# Reading a nanobody interface, mutation by mutation

The starting design is a 112-residue nanobody that lies against strands and a loop of its target, a YtkA-like domain-containing protein from Hyphomicrobiales. All structures and outcomes here are computed, and real binding may differ.

Target sequence: MSRLPPTASLAVLALLTAAPALAADRATVAVSCVPAGSSLVFDCTFRLTNARTGAPLDGAELTVGADMPSMPLAHNVRPVAAKPTGAPGEYTARLELEMTGDWALRIKVGGPLRDQLVEVLSFTEDAAGPPARKAGRPRPGDRR

Starting nanobody: EVQLVESGGGLVQAGGSLRLSCVASGITFDGFAMAWYRQPPGNERDWVATIDGDKTYYADSVKGRFTVSRDNAKNTLYLQMNSLEPEDTATYYCWDYGQKIWGQGTLVTVSS

Structure prediction before any mutation:
């Protein structure tokens, strides 16, 4: 003799909607670019990790475009697909830029995790690094 | 907390050699790219060399004279500088692309 299937126990419904905010995991990217032998041509390496766990993001589909924040119409850098290097979470792409200055790299991440990331780098003819001089804001003390 | 500390700078005669070290604390190197930059007096910070995994890359002005290397077990980045020239005079900084942090710098002065 069994008993009750008190299934109507409303509890069923409440559990259905307890989706935690799956704001989905986000990606984090670190970017290093080195000159590729021609002026303003760079081989860039991308290290992609899960922002929550720190784990490498393997098997991602990366597409990298670039534009200048100061001149958005200078978006004549065609997006390129990055390729895995064999190291965990690591990808490489060749970027061909048209001028020196700050460039926003637009990194579209597809595959197991989806995201869009922007990394601004300062490019000279033979190097890329953080945009130190474009940090641009006066220090608090400098405004006196 | 997380810091990079450069050392090994100093005064050296042209043609001489120095080895710079950059020791990380609060982090463990994972093989991602790190670089040396230098800032000559009165000038902007210029790229010198990058190591990414086992691959190394150099600015044309130092190629053949400088060697970047890394010991991940010691959390230490190195720059071996040979055949130094007065134009190599600068404050040398290490940069960690993964953590996006700079070291404090070490001064190298090359006198003729």
């Amino acid at each position: 003799m069994s008993r009750l299937p008190p299934t109507a126990s409303l509890a069923v419904l409440a559990l259905l909607t307890a989706a935690p905010a799956l704001a989905a995991d986000r990606a984090t990217v670190a970017v290093s670019c080195v000159p590729a032998g021609s002026s303003l041509v760079f081989d860039c390496t991308f290290r992609l990790t899960n922002a929550r766990t720190g784990a490498p993001l393997d098997g991602a589909e990366l597409t990298v475009g670039a534009d200048m924040p100061s001149m958005p119409l200078a978006h004549n850098v065609r997006p390129v697909a990055a390729k895995p290097t064999g190291a965990p979470g690591e990808y490489t792409a060749r970027l061909e830029l048209e001028m020196t200055g700050d460039w926003a790299l637009r990194i579209k991440v597809g595959g197991p995790l989806r995201d869009q990331l922007v990394e601004v780098l300062s490019f000279t003819e033979d190097a890329a690094g953080p945009p130190a001089r474009k940090a641009g804001r006066p220090r608090p003390g400098d405004r006196r | 907390e997380v810091q990079l500390v450069e050392s090994g700078g100093g005064l050296v005669q042209a043609g001489g050699s120095l080895r710079l070290s950059c020791v990380a604390s609060g982090i463990t190197f994972d093989g991602f790219a790190m670089a040396w930059y230098r800032q000559p007096p009165g000038n902007e910070r210029d790229w010198v060399a990058t190591i990414d995994g086992d691959k190394t890359y150099y600015a044309d002005s130092v190629k053949g004279r400088f060697t970047v290397s890394r010991d991940n077990a010691k959390n230490t980045l190195y720059l071996q500088m040979n055949s130094l020239e007065p134009e190599d005079t600068a404050t040398y900084y290490c940069w960690d692309y993964g953590q996006k942090i700079w070291g404090q710098g070490t001064l190298v002065t090359v006198s003729s």

Numbering runs sequentially along each chain and follows no antibody scheme. In the nanobody's CDR1, Asp30 pairs with target Arg47, and Phe32 lies against target Ala30 and Arg47. CDR2 meets target Val34, while CDR3 reaches target Ser32, Glu119, Ala128 and Pro130. Framework residues Tyr37, Trp47 and Trp102 add contacts along the target loop from Asp126 to Pro130.

Each round mutates the incumbent, the best nanobody so far.

## Round 1

What does leucine in place of Phe32 do, where the CDR1 ring rests on target Ala30 and Arg47?

Predicted affinity falls steeply, and the starting design stays. The variant has no reliable placement on the target. Leucine is hydrophobic too, but probably cannot reproduce the ring's broad, flat surface.

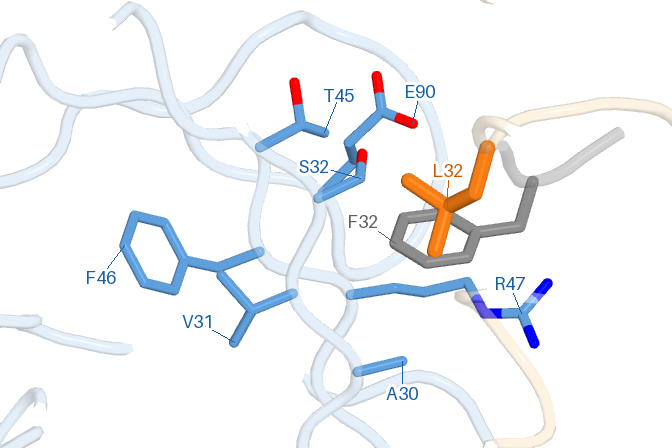
Leucine in place of Phe32 near target Ala30 and Arg47, with the old side chain gray, the new one orange and target residues blue. Dashes in these pictures mark polar contacts in a single prediction; the text goes by what most predictions agree on, which may be fewer bonds.

## Round 2

Tyr57 in CDR2 leans on target Val34. How does histidine fare in its place?

It is predicted to improve binding and joins the incumbent. Histidine keeps the Val34 contact, and binder Phe32 now also reaches target Val31. The smaller ring may let the nanobody settle differently, though the contacts offer no firm explanation.

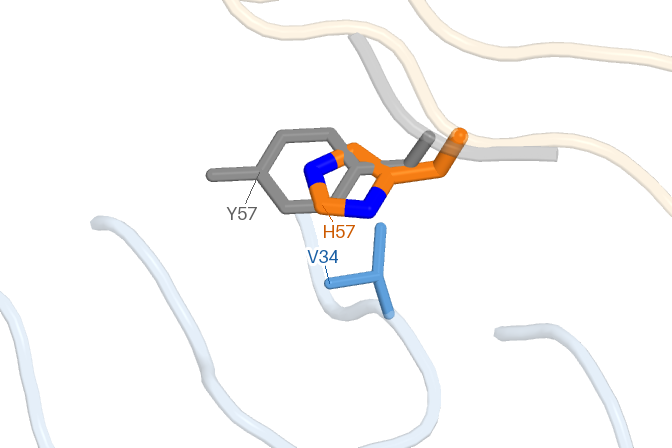
Histidine in place of Tyr57, beside target Val34.

## Round 3

What follows from methionine in place of Trp95, the CDR3 residue that covers target Pro130?

The variant is far inferior by the score, and its position on the target becomes uncertain. Proline rings stack well against aromatic faces, and a flexible methionine is probably a poor substitute for the wide indole.

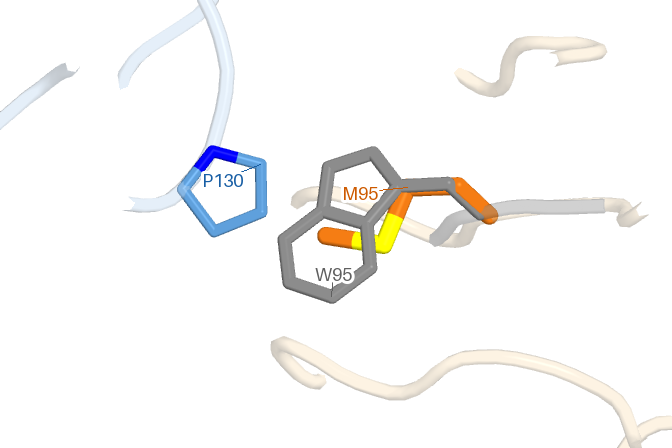
Methionine in place of Trp95 near target Pro130, overlaid on the incumbent's pose.

## Round 4

Lys100 in CDR3 forms a salt bridge with target Glu119. What happens with histidine in its place?

Predicted affinity drops sharply, and no dependable pose emerges. Histidine is shorter and mostly uncharged at neutral pH, so it likely cannot sustain the charge pairing.

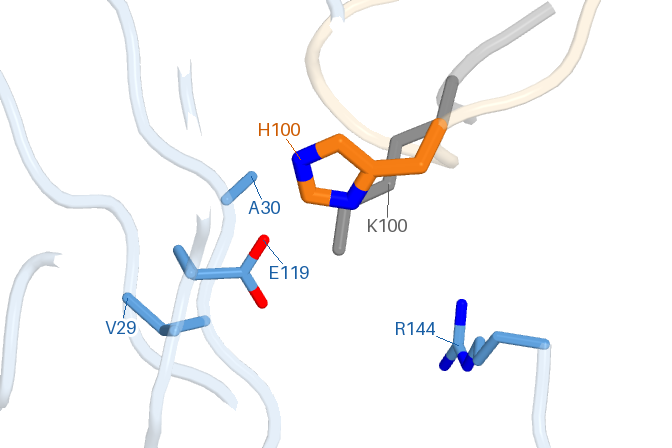
Histidine in place of Lys100, with target Val29, Ala30 and Glu119.

## Round 5

Tyr97 in CDR3 lies against target Ser32 and hydrogen-bonds to the backbone of target Ala128. How does glutamine do in its place?

This mutation is predicted to impair binding severely. Glutamine still meets Ser32 but bonds to the backbone of target Cys33 instead, and the nanobody shifts. Binder Phe32 gains target Ser32, while binder Thr50 leaves target Val34 and binder Asp52 loses a hydrogen bond to target Thr45. The ring may be what holds the original seating.

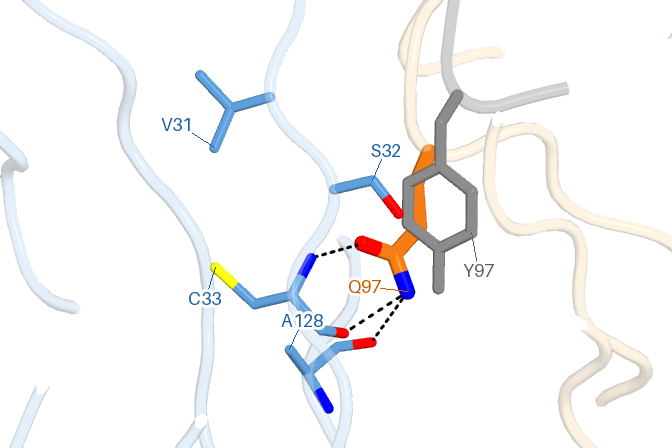
Glutamine in place of Tyr97, with target Ser32, Cys33 and Ala128.

## Round 6

What comes of proline in place of Thr50 together with leucine in place of Gly98? The threonine contacts target Val34, and the glycine only grazes target Ala30 and Arg47.

The pair is inferior by the score and is dropped. Both new residues make only glancing contact, the pose moves, and binder His57 slides from target Val34 to Pro35. Proline may distort the backbone at the base of CDR2, but the two effects cannot be separated here.

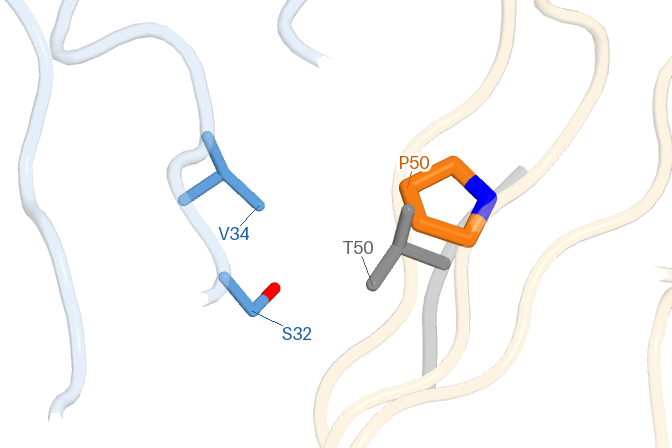
Proline in place of Thr50, near target Ser32 and Val34.

## Round 7

Phe32 now touches target Ala30, Val31, Thr45 and Arg47, and Trp95 covers target Pro130. What if threonine takes the place of Phe32 and glycine that of Trp95?

Predicted affinity plunges, with no credible docked arrangement. Removing both rings probably strips support from the strands and the loop at once, though neither mutation's share is known.

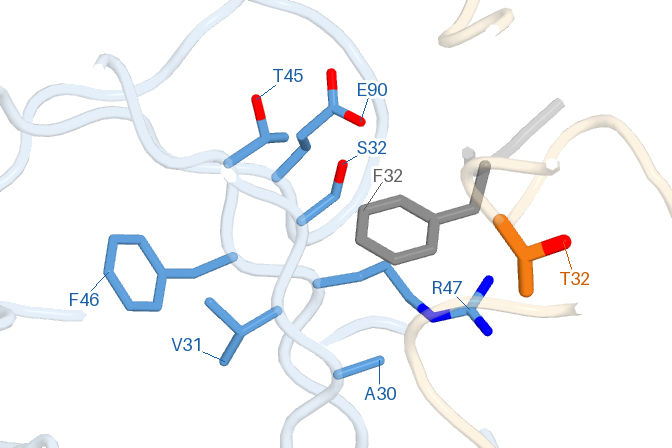
Threonine in place of Phe32, overlaid on the incumbent's pose near target Ala30, Val31, Thr45 and Arg47.

## Round 8

How do phenylalanine in place of Tyr97 and leucine in place of Gly98 work together? The tyrosine meets target Ser32 and the Ala128 backbone, while the glycine skims target Ala30 and Arg47.

Predicted affinity rises, and both mutations are carried forward. Phe97 keeps the Ser32 contact without the hydrogen bond, and Leu98 settles against Arg47, although binder Thr50 loses target Val34. Keeping a ring while adding nonpolar surface beside the arginine's long side chain plausibly helps, but neither mutation can claim the gain alone.

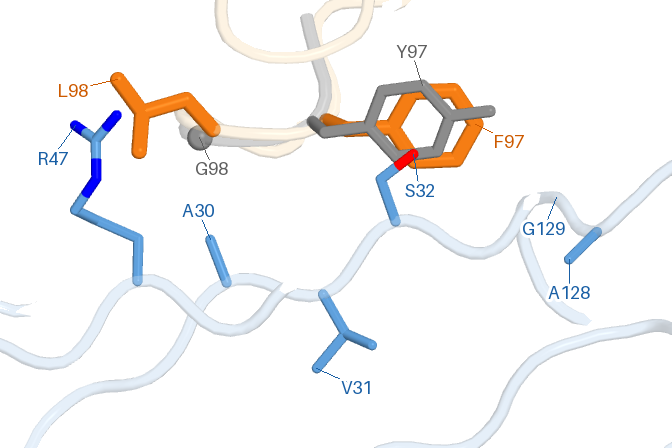
Phenylalanine in place of Tyr97 and leucine in place of Gly98, with target Ser32, Arg47 and Ala128.

## Round 9

In this incumbent, Phe32 spans target Ala30, Val31, Ser32 and Arg47. What is the effect of serine in its place?

By the score, the variant is greatly inferior. It cannot be placed with any certainty, presumably because a small polar side chain leaves that patch uncovered.

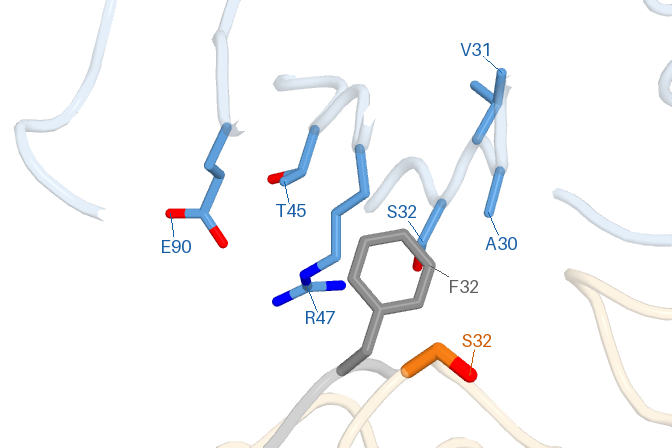
Serine in place of Phe32, facing target Ala30, Val31, Ser32 and Arg47.

## Round 10

What if serine in place of Phe32, on that same patch, comes with tyrosine in place of Phe97, which rests on target Ser32?

The combination is predicted to impair binding heavily, and again the pose is unresolved. Serine alone does as much, so this says little about tyrosine except that it offers no rescue.

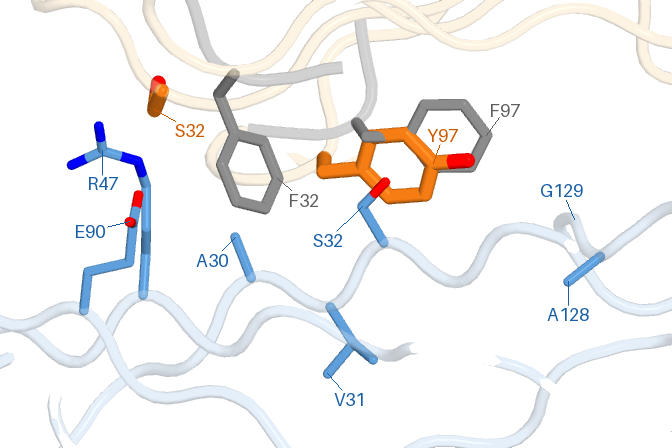
Serine in place of Phe32 and tyrosine in place of Phe97, with target Ala30, Ser32, Arg47 and Ala128.

## Round 11

Asp30 forms a salt bridge with target Arg47, which Phe32 also touches along with target Ala30, Val31 and Ser32. How does tyrosine in place of both binder residues fare?

Predicted affinity falls a long way, and no trustworthy pose remains. Losing the charge pair, crowding CDR1 or both could be responsible.

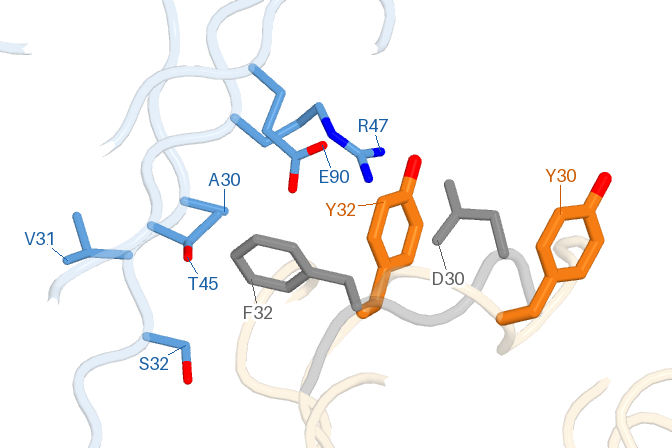
Tyrosines in place of Asp30 and Phe32, overlaid on the incumbent's pose near target Ala30 and Arg47.

## Round 12

And what of tyrosine in place of Phe32 alone, adding just a hydroxyl to the ring on target Ala30, Val31, Ser32 and Arg47?

The result is far inferior by the score. Tyr32 keeps Ala30 and Arg47 and hydrogen-bonds to the backbone of target Ala30 and Thr45, but loses Val31 and Ser32 as the pose shifts. Accommodating the hydroxyl seems to displace the nanobody, so new hydrogen bonds need not mean a better design.

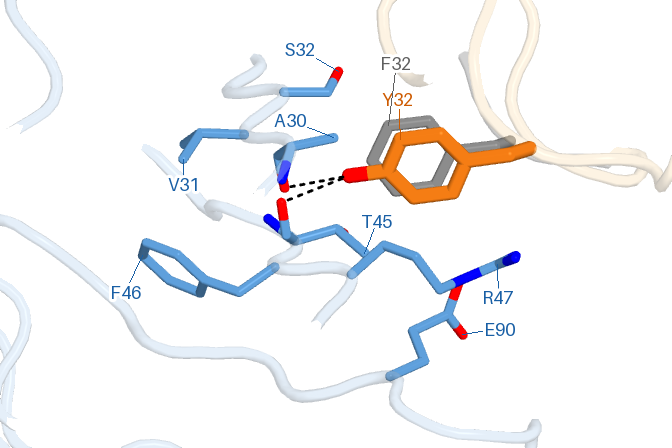
Tyrosine in place of Phe32, with target Ala30, Thr45 and Arg47.

## Round 13

What do asparagine in place of Asp30 and leucine in place of Phe32 do? The former residues supply the salt bridge to target Arg47 and the ring covering the neighboring patch.

They are predicted to impair binding greatly, leaving the pose in doubt. Asparagine removes the charge, but leucine already causes a large loss in round 1, so the salt bridge's own worth stays unknown.

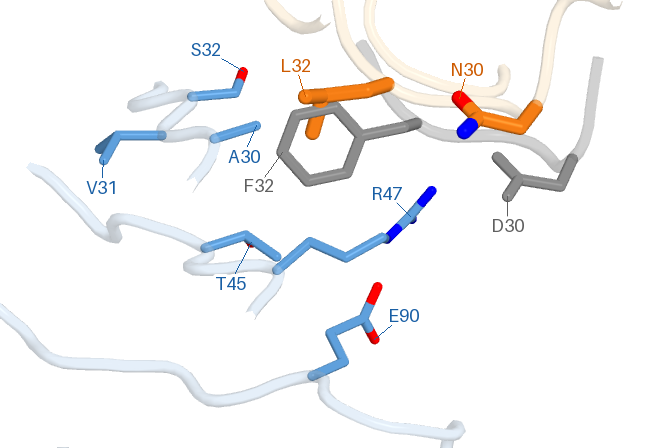
Asparagine in place of Asp30 and leucine in place of Phe32, near target Ala30 and Arg47.

## Round 14

Trp95 covers target Pro130, and Phe97 meets target Ser32. What happens with phenylalanine in place of Trp95 and lysine in place of Phe97?

Predicted affinity drops drastically, and the nanobody finds no convincing position. One ring shrinks and the other gives way to a charge beside uncharged target residues. Either change could undo the fit.

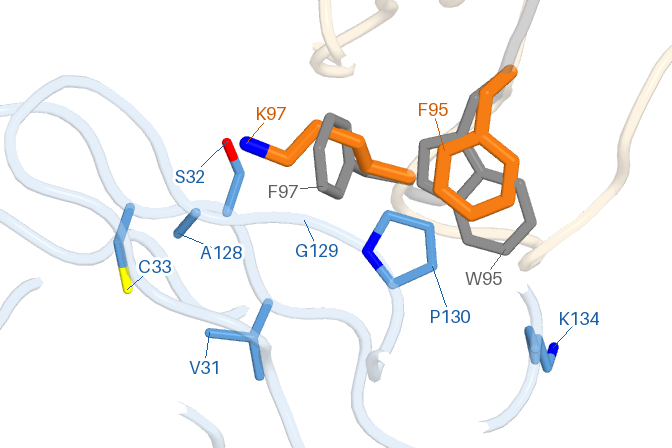
Phenylalanine in place of Trp95 and lysine in place of Phe97, overlaid on the incumbent's pose near target Ser32 and Pro130.

## Round 15

His57 contacts target Val34, while Gln99 in CDR3 has no lasting target contact. What comes of tyrosine in place of His57 and histidine in place of Gln99?

This pair is superior by the score and becomes part of the incumbent. The restored tyrosine meets Val34, His99 makes no stable contact, and framework Arg45 of the binder gains target Ala135. These contacts do not explain the gain. Given round 2, either ring appears workable at position 57.

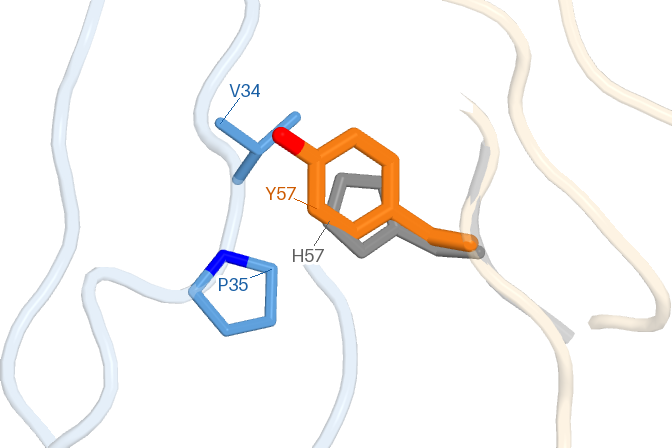
Tyrosine in place of His57, with target Val34 and Pro35.

## Round 16

How do glutamine in place of Leu98 and tyrosine in place of Lys100 fare? The leucine rests on target Arg47, and the lysine bonds to target Glu119 and the backbone of target Val29.

A large fall in predicted affinity leaves the incumbent standing. Gln98 only brushes target Ala30 and Arg47, and binder Arg45 loses target Ala135. Tyr100 lies against Glu119 and hydrogen-bonds to it and to the target Val31 backbone. Neutral bonds may not replace a salt bridge, though the lost leucine contact could matter too.

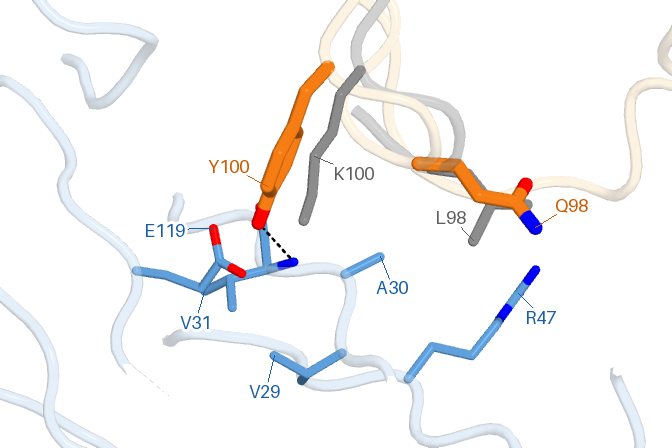
Glutamine in place of Leu98 and tyrosine in place of Lys100, with target Val31, Arg47 and Glu119.

## Round 17

Asp52 in CDR2 makes only light contact with target Val34 and Thr45. What does serine do in its place?

Serine is predicted to improve binding and is kept. It merely grazes Val34, and binder Arg45 loses target Ala135, so added contact is not the reason. Asp52 sits near target Glu90 in the starting design, and removing its negative charge may ease repulsion.

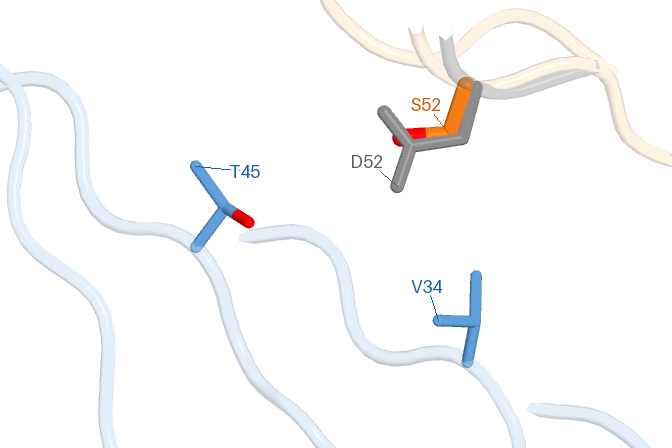
Serine in place of Asp52, near target Val34 and Thr45.

## What this target wants from a binder

The design from round 17 is the overall best, far superior to the start by the score and with a confidently modelled interface. It carries Ser52, Phe97, Leu98 and His99, with position 57 back to tyrosine.

Final nanobody: EVQLVESGGGLVQAGGSLRLSCVASGITFDGFAMAWYRQPPGNERDWVATISGDKTYYADSVKGRFTVSRDNAKNTLYLQMNSLEPEDTATYYCWDFLHKIWGQGTLVTVSS

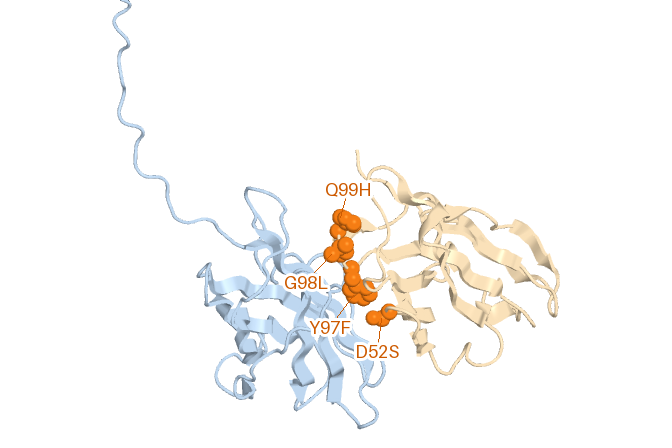
The final complex, with the target pale blue, the binder pale orange and side chains that differ from the start as orange spheres.

The predictions favor phenylalanine at binder position 32, spread over target Ala30, Val31, Ser32, Thr45 and Arg47. They favor tryptophan at 95, joined by Trp102 on target Pro130, and a ring at 97, where phenylalanine meets target Ser32, Ala128 and Gly129. Lysine at 100 supplies length and charge for target Glu119. Asp30 and Leu98 suit the charged tip and nonpolar stem of target Arg47, although neither is tested alone.

CDR2 looks more tolerant, accepting tyrosine or histidine at 57 against target Val34 and preferring small, neutral serine to aspartate at 52. Binder Asp60 remains near target Asp126, a like-charge pairing left untested.

The predictions argue against shrinking Phe32 or giving it a hydroxyl, removing the rings at 95 or 97, and giving up the charge at 100. Proline at 50 is also suspect. Above all, they favor keeping the aromatic contacts seated over trading them for new hydrogen bonds.